# Shaping an antibody against a DUF4242 protein

We start with an antibody Fv whose VH loops sit mainly against the target's strands, while its VL loops reach over the neighbouring loops and helices. The target is a DUF4242 domain-containing protein from Pseudomonadota, possibly just one domain of it.

Target: MKRFVIERNLPGVQNLAPGELREAAAKSNASIAKLGGKVTWEHSYVVQDKTFCIYIADSAESVMKHAQDSGFPANKVTEVRTVIEPMTAV

Starting design: VH: QVQLKESGPGLVAPSQSLSITCTVSGFSLTDHDVHWVRQPPGKGLEWLGMMLYLDYESYNSALKSRLSISKDNSKSQVFLKMNSLQTDDTAMYYCASKKDQLSYGLAYWGQGTSVTVSS VL: DIVMTQSPSSLAMSVGQKVTMNCKSSQSLGPSFLRFQPVAWYQQKPGQSPKLLIYFASKRESGVPDRFIGSGSGTDFTLTISSVEAEDLADYFCQQSLTFKYTFGGGTKVEIK

Predicted structure:
């Protein structure tokens, strides 16, 4: 399993109300359930006109299939090679 | 600046294979997707498929069994191969791209290359 | 695969008239609450490659005159030419780009009488 950063160009996404964010999450979860454990959504960062979504998947292809099924754009998909954090210094 | 140019065989016999090359400049194939679109004479546009910057392909479902797209990043070339040609595959073949990965709409088009499938 | 059905197939208008053409998708193009509308419109003049006019359903590409107006949401999308000019003689195509499979509409031929 690999980690991916997905960039989605979604004009106005920073203005979604909590209920709309709930609907987005529900739609993503429903799509993931269809993919047989090939894709796991960790979390997303919502910024101006864009999201950065962090996924665990067996391949970039499975990430793209999730985007096709859910209808969320996956404009740029980048495989994470490693993660560094404050504890990495220890 | 950005240019796409198609190069193909012109005339192909039925049941043979078609190979077309799209040569791009002004962007890197490691950063941009390239799309293939065809247009039969007097008819509309038909999307054939794309080569994603990630080296994955996507195809028109009706044509998938006959299509193959590949690329050479170092030569800035994308290749379309279509097998089992028939006369209704006669068309203008275009390659096209978006401005960048985050944009929408195919803003850049080649001039097209004409392919005739005839005995 | 998402089918884009375009109407009318052809029309003829006098200079100065309003032209309206429609494009209907076989399914909703993304969650409606996102207001995400991955629809583009292209103009193709005789003997030329397609030219992007509208992206994201309603955004004009740079250099496109204000008379070209894209609108719509869900499954129903419209391109309007508010006051048609002689140079607008062309075929017009809609296109969805929801994910990694694009689909064009069948086209609308606009003639100037």
């Amino acid at each position: 399993m690999k980690r991916f950063v997905i960039e989605r160009n979604l004009p106005g996404v920073q203005n979604l109300a909590p209920g709309e964010l709930r609907e987005a999450a529900a739609k993503s979860n429903a799509s993931i359930a269809k993919l047989g454990g090939k894709v796991t959504w960790e979390h997303s960062y919502v910024v101006q006109d864009k999201t950065f979504c962090i996924y665990i998947a067996d391949s970039a292809e499975s990430v793209m299939k999730h985007a096709q099924d859910s209808g969320f754009p996956a404009n740029k998909v980048t495989e994470v090679r490693t993660v560094i954090e404050p504890m990495t210094a220890v | 600046q950005v240019q796409l140019k198609e190069s193909g065989p012109g005339l192909v016999a039925p049941s043979q294979s078609l190979s077309i090359t799209c040569t791009v400049s002004g962007f890197s194939l490691t950063d941009h997707d390239v799309h293939w679109v065809r247009q039969p004479p007097g008819k509309g546009l038909e999307w054939l498929g794309m080569m994603l910057y990630l080296d994955y392909e996507s195809y028109n479902s009706a044509l998938k069994s006959r299509l193959s797209i590949s690329k050479d990043n170092s030569k800035s070339q994308v290749f379309l191969k279509m097998n089992s040609l028939q006369t209704d595959d006669t068309a203008m073949y275009y390659c096209a791209s978006k401005k960048d990965q985050l944009s929408y709409g195919l803003a850049y088009w080649g001039q097209g290359t004409s392919v005739t499938v005839s005995s | 695969d998402i089918v884009m059905t375009q109407s009318p197939s052809s029309l003829a208008m006098s200079v100065g008239q309003k032209v309206t053409m429609n494009c209907k998708s076989s399914q909703s193009l993304g969650p409606s609450f996102l207001r995400f509308q991955p629809v583009a419109w292209y103009q193709q003049k005789p003997g030329q490659s397609p030219k992007l006019l509208i992206y994201f359903a309603s955004k004009r590409e740079s250099g496109v005159p204000d008379r070209f107006i894209g609108s719509g949401s869900g499954t129903d999308f419209t391109l309007t030419i508010s006051s048609v000019e002689a140079e607008d003689l062309a075929d017009y195509f809609c296109q969805q780009s929801l994910t990694f499979k694009y689909t064009f509409g069948g086209g609308t031929k606009v003639e100037i009488k």

Every structure and every effect on binding here is computed rather than measured. Numbering runs sequentially along each chain, without an antibody scheme.

VH Tyr53 hydrogen-bonds to the backbone of target Val77, and VH Leu102 and Tyr104 both hydrogen-bond with target Asn9. VL Phe36 and Phe56 cover target Leu10, Pro11 and Pro73, while VL Phe33 and Phe100 lean on helices. Each mutant is built on, and compared with, the best design so far, which we call the template.

## 1. VL Phe36 to Arg, VL Phe56 to His

If we introduce these edits, what we see is far looser predicted binding. In the template, VL Phe36 rests on target Leu10 and Pro73, and VL Phe56 on target Pro11. The mutant cannot be placed reliably. Charged or polar groups probably suit this greasy patch poorly, though we cannot separate the edits.

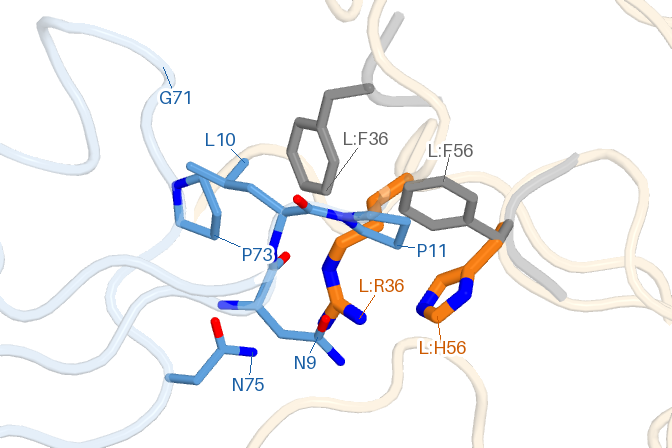
VL Phe36 to Arg and Phe56 to His are overlaid on the template's pose near target Leu10, Pro11 and Pro73, with old side chains gray, new ones orange and target residues blue. These views use one predicted model apiece and draw its polar contacts as dashes; some don't hold up in repeat predictions, and the text doesn't count them.

## 2. VH Tyr104 to His

With histidine here, the modelled interaction is strongly disfavoured. The tyrosine lies against target Asn9 and hydrogen-bonds to its backbone; without it, no convincing binding arrangement emerges. Histidine can also form hydrogen bonds, but it is shorter and may not reach.

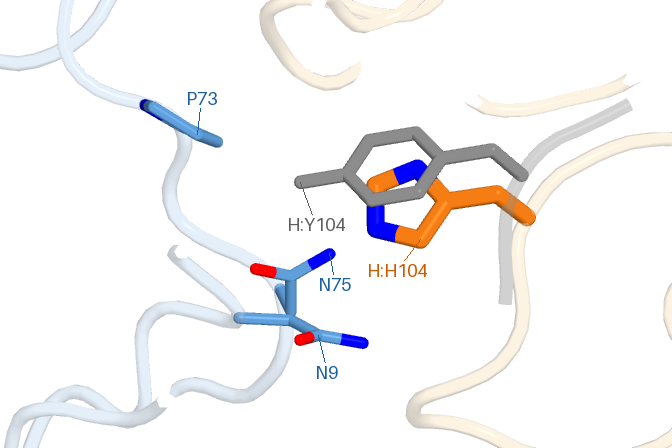
VH Tyr104 to His is shown with target Asn9, Pro73 and Asn75.

## 3. VH Tyr53 to Phe, VL Pro31 to Arg

The model suggests that this pair leaves affinity far lower than before. Phenylalanine lacks the hydroxyl that bonds to the backbone of target Val77. Arginine brings a positive charge where proline nestles against target Lys27 and Phe72. Either could hurt, but the mutant's placement is too uncertain to tell.

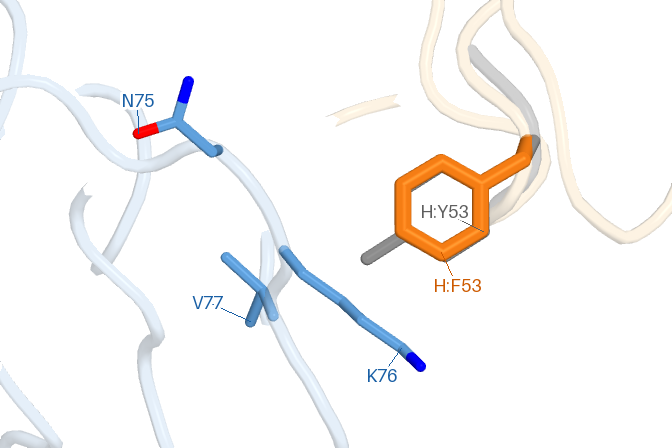
VH Tyr53 to Phe is overlaid on the template's pose beside target Asn75, Lys76 and Val77.

## 4. VH Ser103 to Asp, VL Thr99 to Val

With these edits, the binder's predicted hold tightens. VL Thr99 contacts target Gln68, whereas valine also meets Ala67 and Gly71, so a methyl may fit this helix end better than a hydroxyl. VH Asp103, like the serine, only grazes the target.

Elsewhere, VL Arg35 gains a salt bridge to target Glu20, and VH Gln101 trades contact with target Lys76 for a hydrogen bond to the Asn75 backbone. We cannot credit either edit alone, and both enter the template.

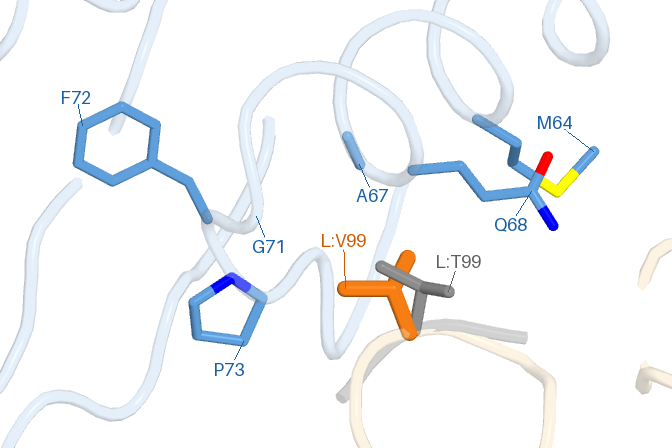
VL Thr99 to Val is shown with target Ala67, Gln68 and Gly71.

## 5. VL Pro31 to Gln, VL Phe36 to Gln

If we introduce both glutamines, we can expect much looser binding. VL Gln31 hydrogen-bonds to target Lys27 but gives up Phe72, and VL Gln36 touches target Pro11 instead of Leu10 and Pro73. The new bond apparently cannot repay the lost hydrophobic contact, so the template stays.

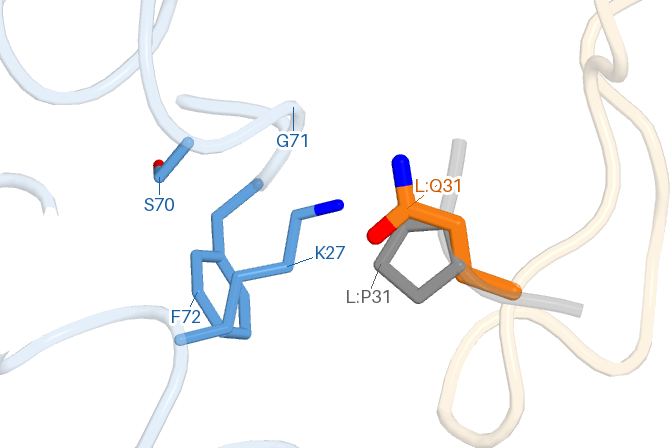
VL Pro31 to Gln appears beside target Lys27 and Phe72.

## 6. VL Arg35 to Met, VL Val99 to His

In this mutant, interaction is predicted to be disfavoured. Methionine touches target Gly12 but has no charge to pair with Glu20. Histidine hydrogen-bonds with target Gln68 and stays against Gly71, yet loses valine's contact with Ala67. Either loss could explain the result, and we keep neither edit.

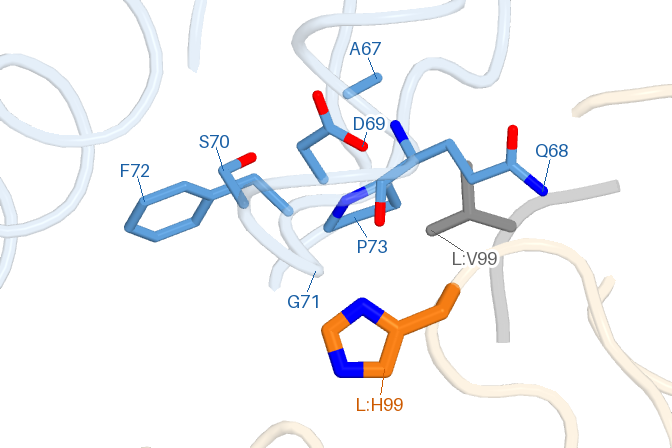
VL Val99 to His is shown along the target stretch from Ala67 to Pro73.

## 7. VH Asp103 to Ser, VL Leu98 to Tyr

The model suggests that these edits leave affinity about where it was. Tyrosine settles against target Gly71, which leucine only brushes. Serine makes no lasting contact, and VH Gln101 loses its bond to the backbone of target Asn75. The effects may be small or may cancel; the template is unchanged.

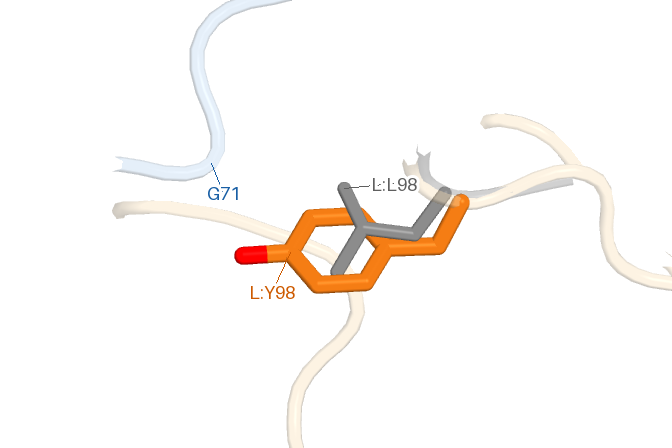
VL Leu98 to Tyr appears next to target Gly71.

## 8. VH Asp55 to Gly, VL Leu98 to Asn

With this pair, the computed hold on the target tightens. The contacts do not explain why: VH position 55 has no stable contact before or after, and asparagine gives up leucine's faint touch on target Gly71. Glycine might ease a turn in its loop, but that is conjecture. Both edits join the template.

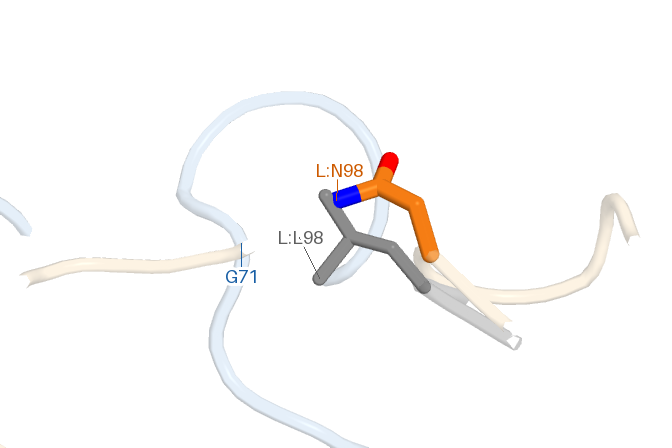
VL Leu98 to Asn is shown with target Gly71.

## 9. VH Leu54 to Ile, VL Arg35 to Tyr

If we make these edits, what we see is looser modelled binding. Isoleucine meets target Met64 where leucine meets Val77, and tyrosine merely skims target Pro11. As in mutant 6, the salt bridge to target Glu20 disappears, which suggests that it matters, though neither mutant isolates it. We keep the template.

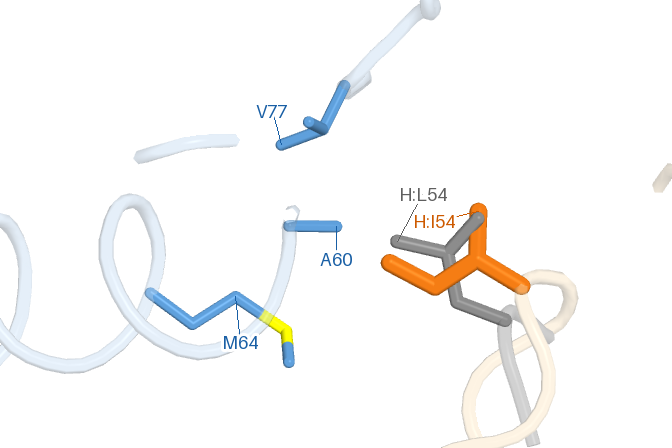
VH Leu54 to Ile appears with target Ala60, Met64 and Val77.

## 10. VH Glu57 to Lys, VL Gln37 to Ala

Under these edits, interaction is expected to be disfavoured. Neither position holds a contact with the target before or after, so we have no direct explanation. The charge reversal or a shift in loop shape might be responsible. Both edits are dropped.

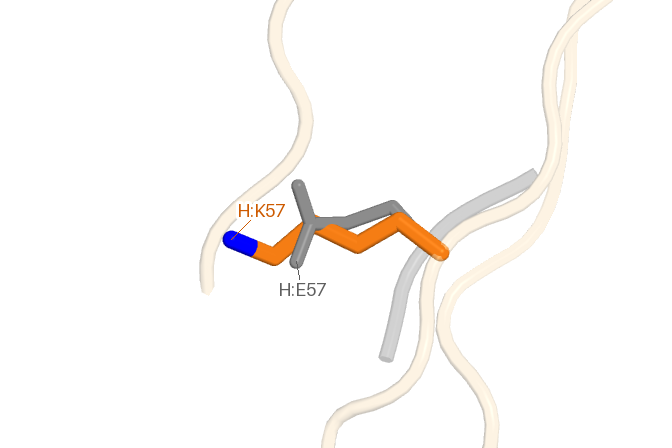
VH Glu57 to Lys is shown with no target residue near enough to draw.

## 11. VL Leu29 to Phe, VL Gln37 to Ala

The model puts affinity for this mutant roughly level with the template's. Neither position engages the target, though nearby VL Phe33 gains target Leu16 and VL Phe36 loses target Leu10. Since VL Ala37 is tolerated here, VH Lys57 becomes the likelier cause of the previous setback. The template stands.

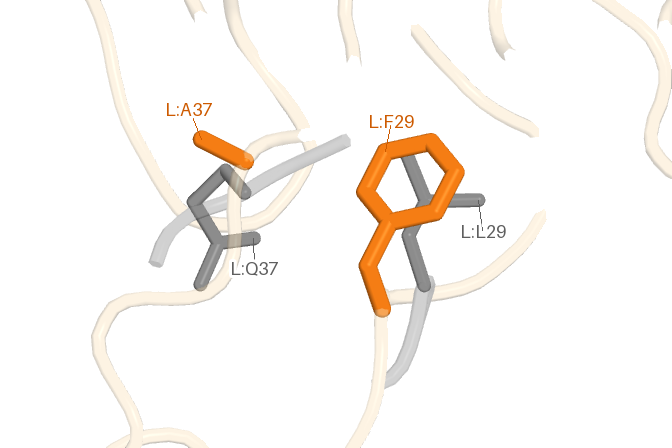
VL Leu29 to Phe and Gln37 to Ala are shown with no target residue in drawing range.

## 12. VH Tyr104 to Ser, VL Phe100 to Met

With these edits, the predicted hold loosens sharply. Methionine preserves phenylalanine's contacts with target Met64 and Gln68, but little serine loses both the packing and the hydrogen bond at target Asn9. Together with mutant 2, this points toward the missing tyrosine. Neither edit is kept.

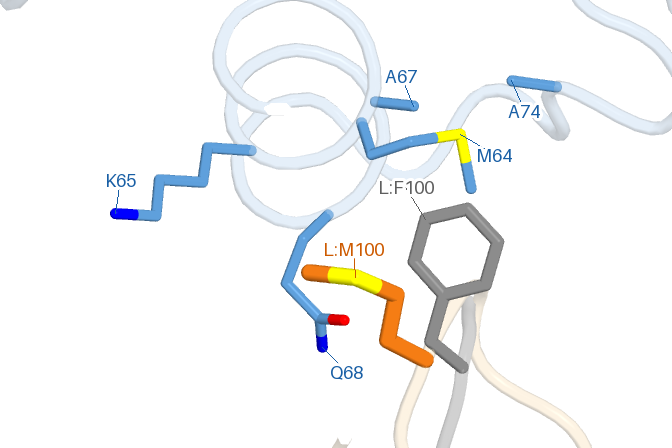
VL Phe100 to Met appears with target Met64, Gln68 and Ala74.

## 13. VH Leu102 to Gly, VH Asp103 to Gly

If we introduce both glycines, computed binding becomes far looser. VH Leu102 lies against target Asn75 and bonds through its backbone to Asn9, while VH Asp103 touches only lightly. The glycines scarcely reach the target, and VH Tyr104 stops packing against Asn9. Glycine could still make a backbone bond, so its loss suggests a floppier loop. We keep the template.

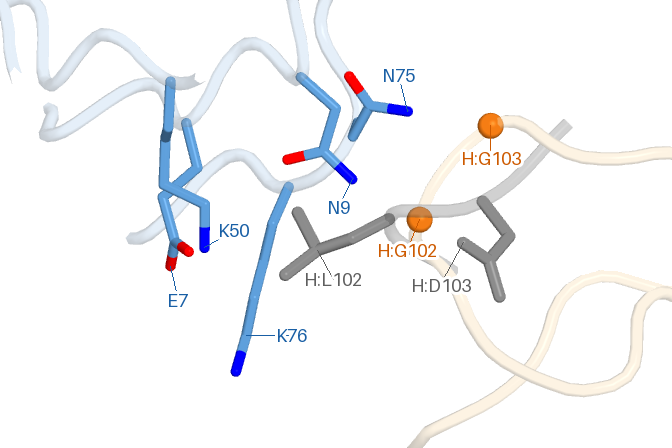
VH Leu102 to Gly and Asp103 to Gly are shown with target Asn9, Asn75 and Lys76.

## 14. VH Gly105 to Glu

With glutamate here, the predicted interaction is favoured. Neither residue makes a lasting target contact, although VL Phe36 now rests on target Pro11. The benefit appears indirect: replacing glycine may steady the loop that carries VH Tyr104. This edit enters the template.

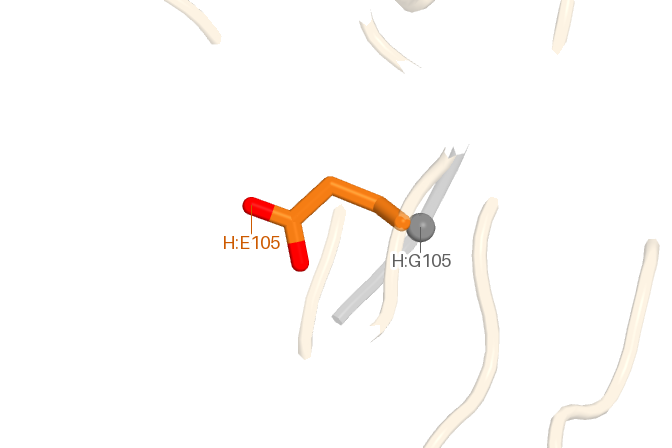
VH Gly105 to Glu appears with no target residue close enough to include.

## 15. VL Phe100 to Tyr

The model suggests that tyrosine leaves affinity about where it was. The ring still lies against target Met64 and Gln68, and the hydroxyl adds a bond to the backbone of target Ala74. That bond may only repay the cost of taking the hydroxyl out of water. Phenylalanine stays.

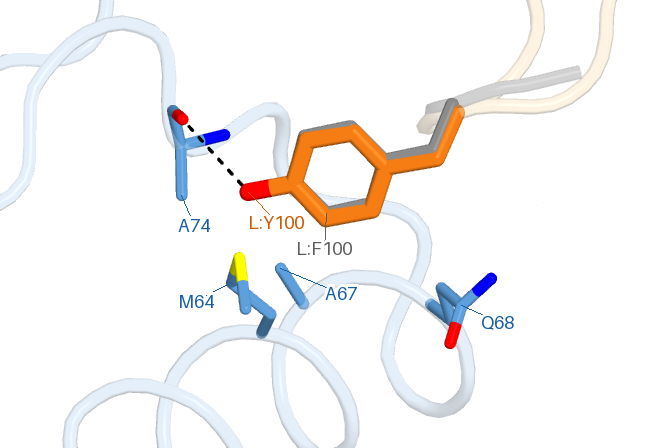
VL Phe100 to Tyr is shown with target Met64, Gln68 and Ala74.

## What this target wants

The best design is mutant 14, with a confidently modelled interface and far better predicted binding than the start. It carries VH Asp55 to Gly, Ser103 to Asp and Gly105 to Glu, plus VL Leu98 to Asn and Thr99 to Val.

Final design: VH: QVQLKESGPGLVAPSQSLSITCTVSGFSLTDHDVHWVRQPPGKGLEWLGMMLYLGYESYNSALKSRLSISKDNSKSQVFLKMNSLQTDDTAMYYCASKKDQLDYELAYWGQGTSVTVSS VL: DIVMTQSPSSLAMSVGQKVTMNCKSSQSLGPSFLRFQPVAWYQQKPGQSPKLLIYFASKRESGVPDRFIGSGSGTDFTLTISSVEAEDLADYFCQQSNVFKYTFGGGTKVEIK

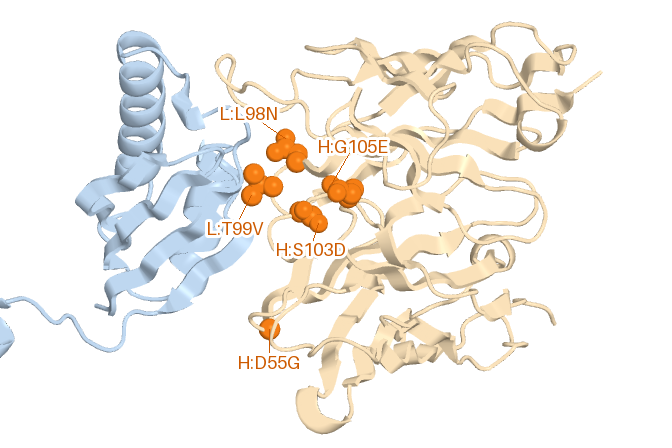
The final complex shows the target in pale blue, the binder in pale orange and side chains that differ from the start as orange spheres.

Along the target's strands, the predictions favour well-placed hydrogen bonds. The clearest case is tyrosine at VH 104, which ends up bonded to target Asn9 and Asn75. Paired edits also support leucine at VH 102 and tyrosine at VH 53. Away from direct contact, glutamate is preferred to glycine at VH 105.

Over the loops and helices, they favour mostly hydrophobic side chains, again judging from paired edits: phenylalanines at VL 36 and 56 over target Leu10 and Pro11, proline at VL 31, and valine at VL 99. Arginine at VL 35 supplies a charge for target Glu20, and VL 100 accepts phenylalanine or tyrosine.

The predictions argue against shortening VH Tyr104, putting glycines at VH 102 and 103 together, or placing polar groups on the greasy patch. An extra hydrogen bond alone need not improve modelled binding.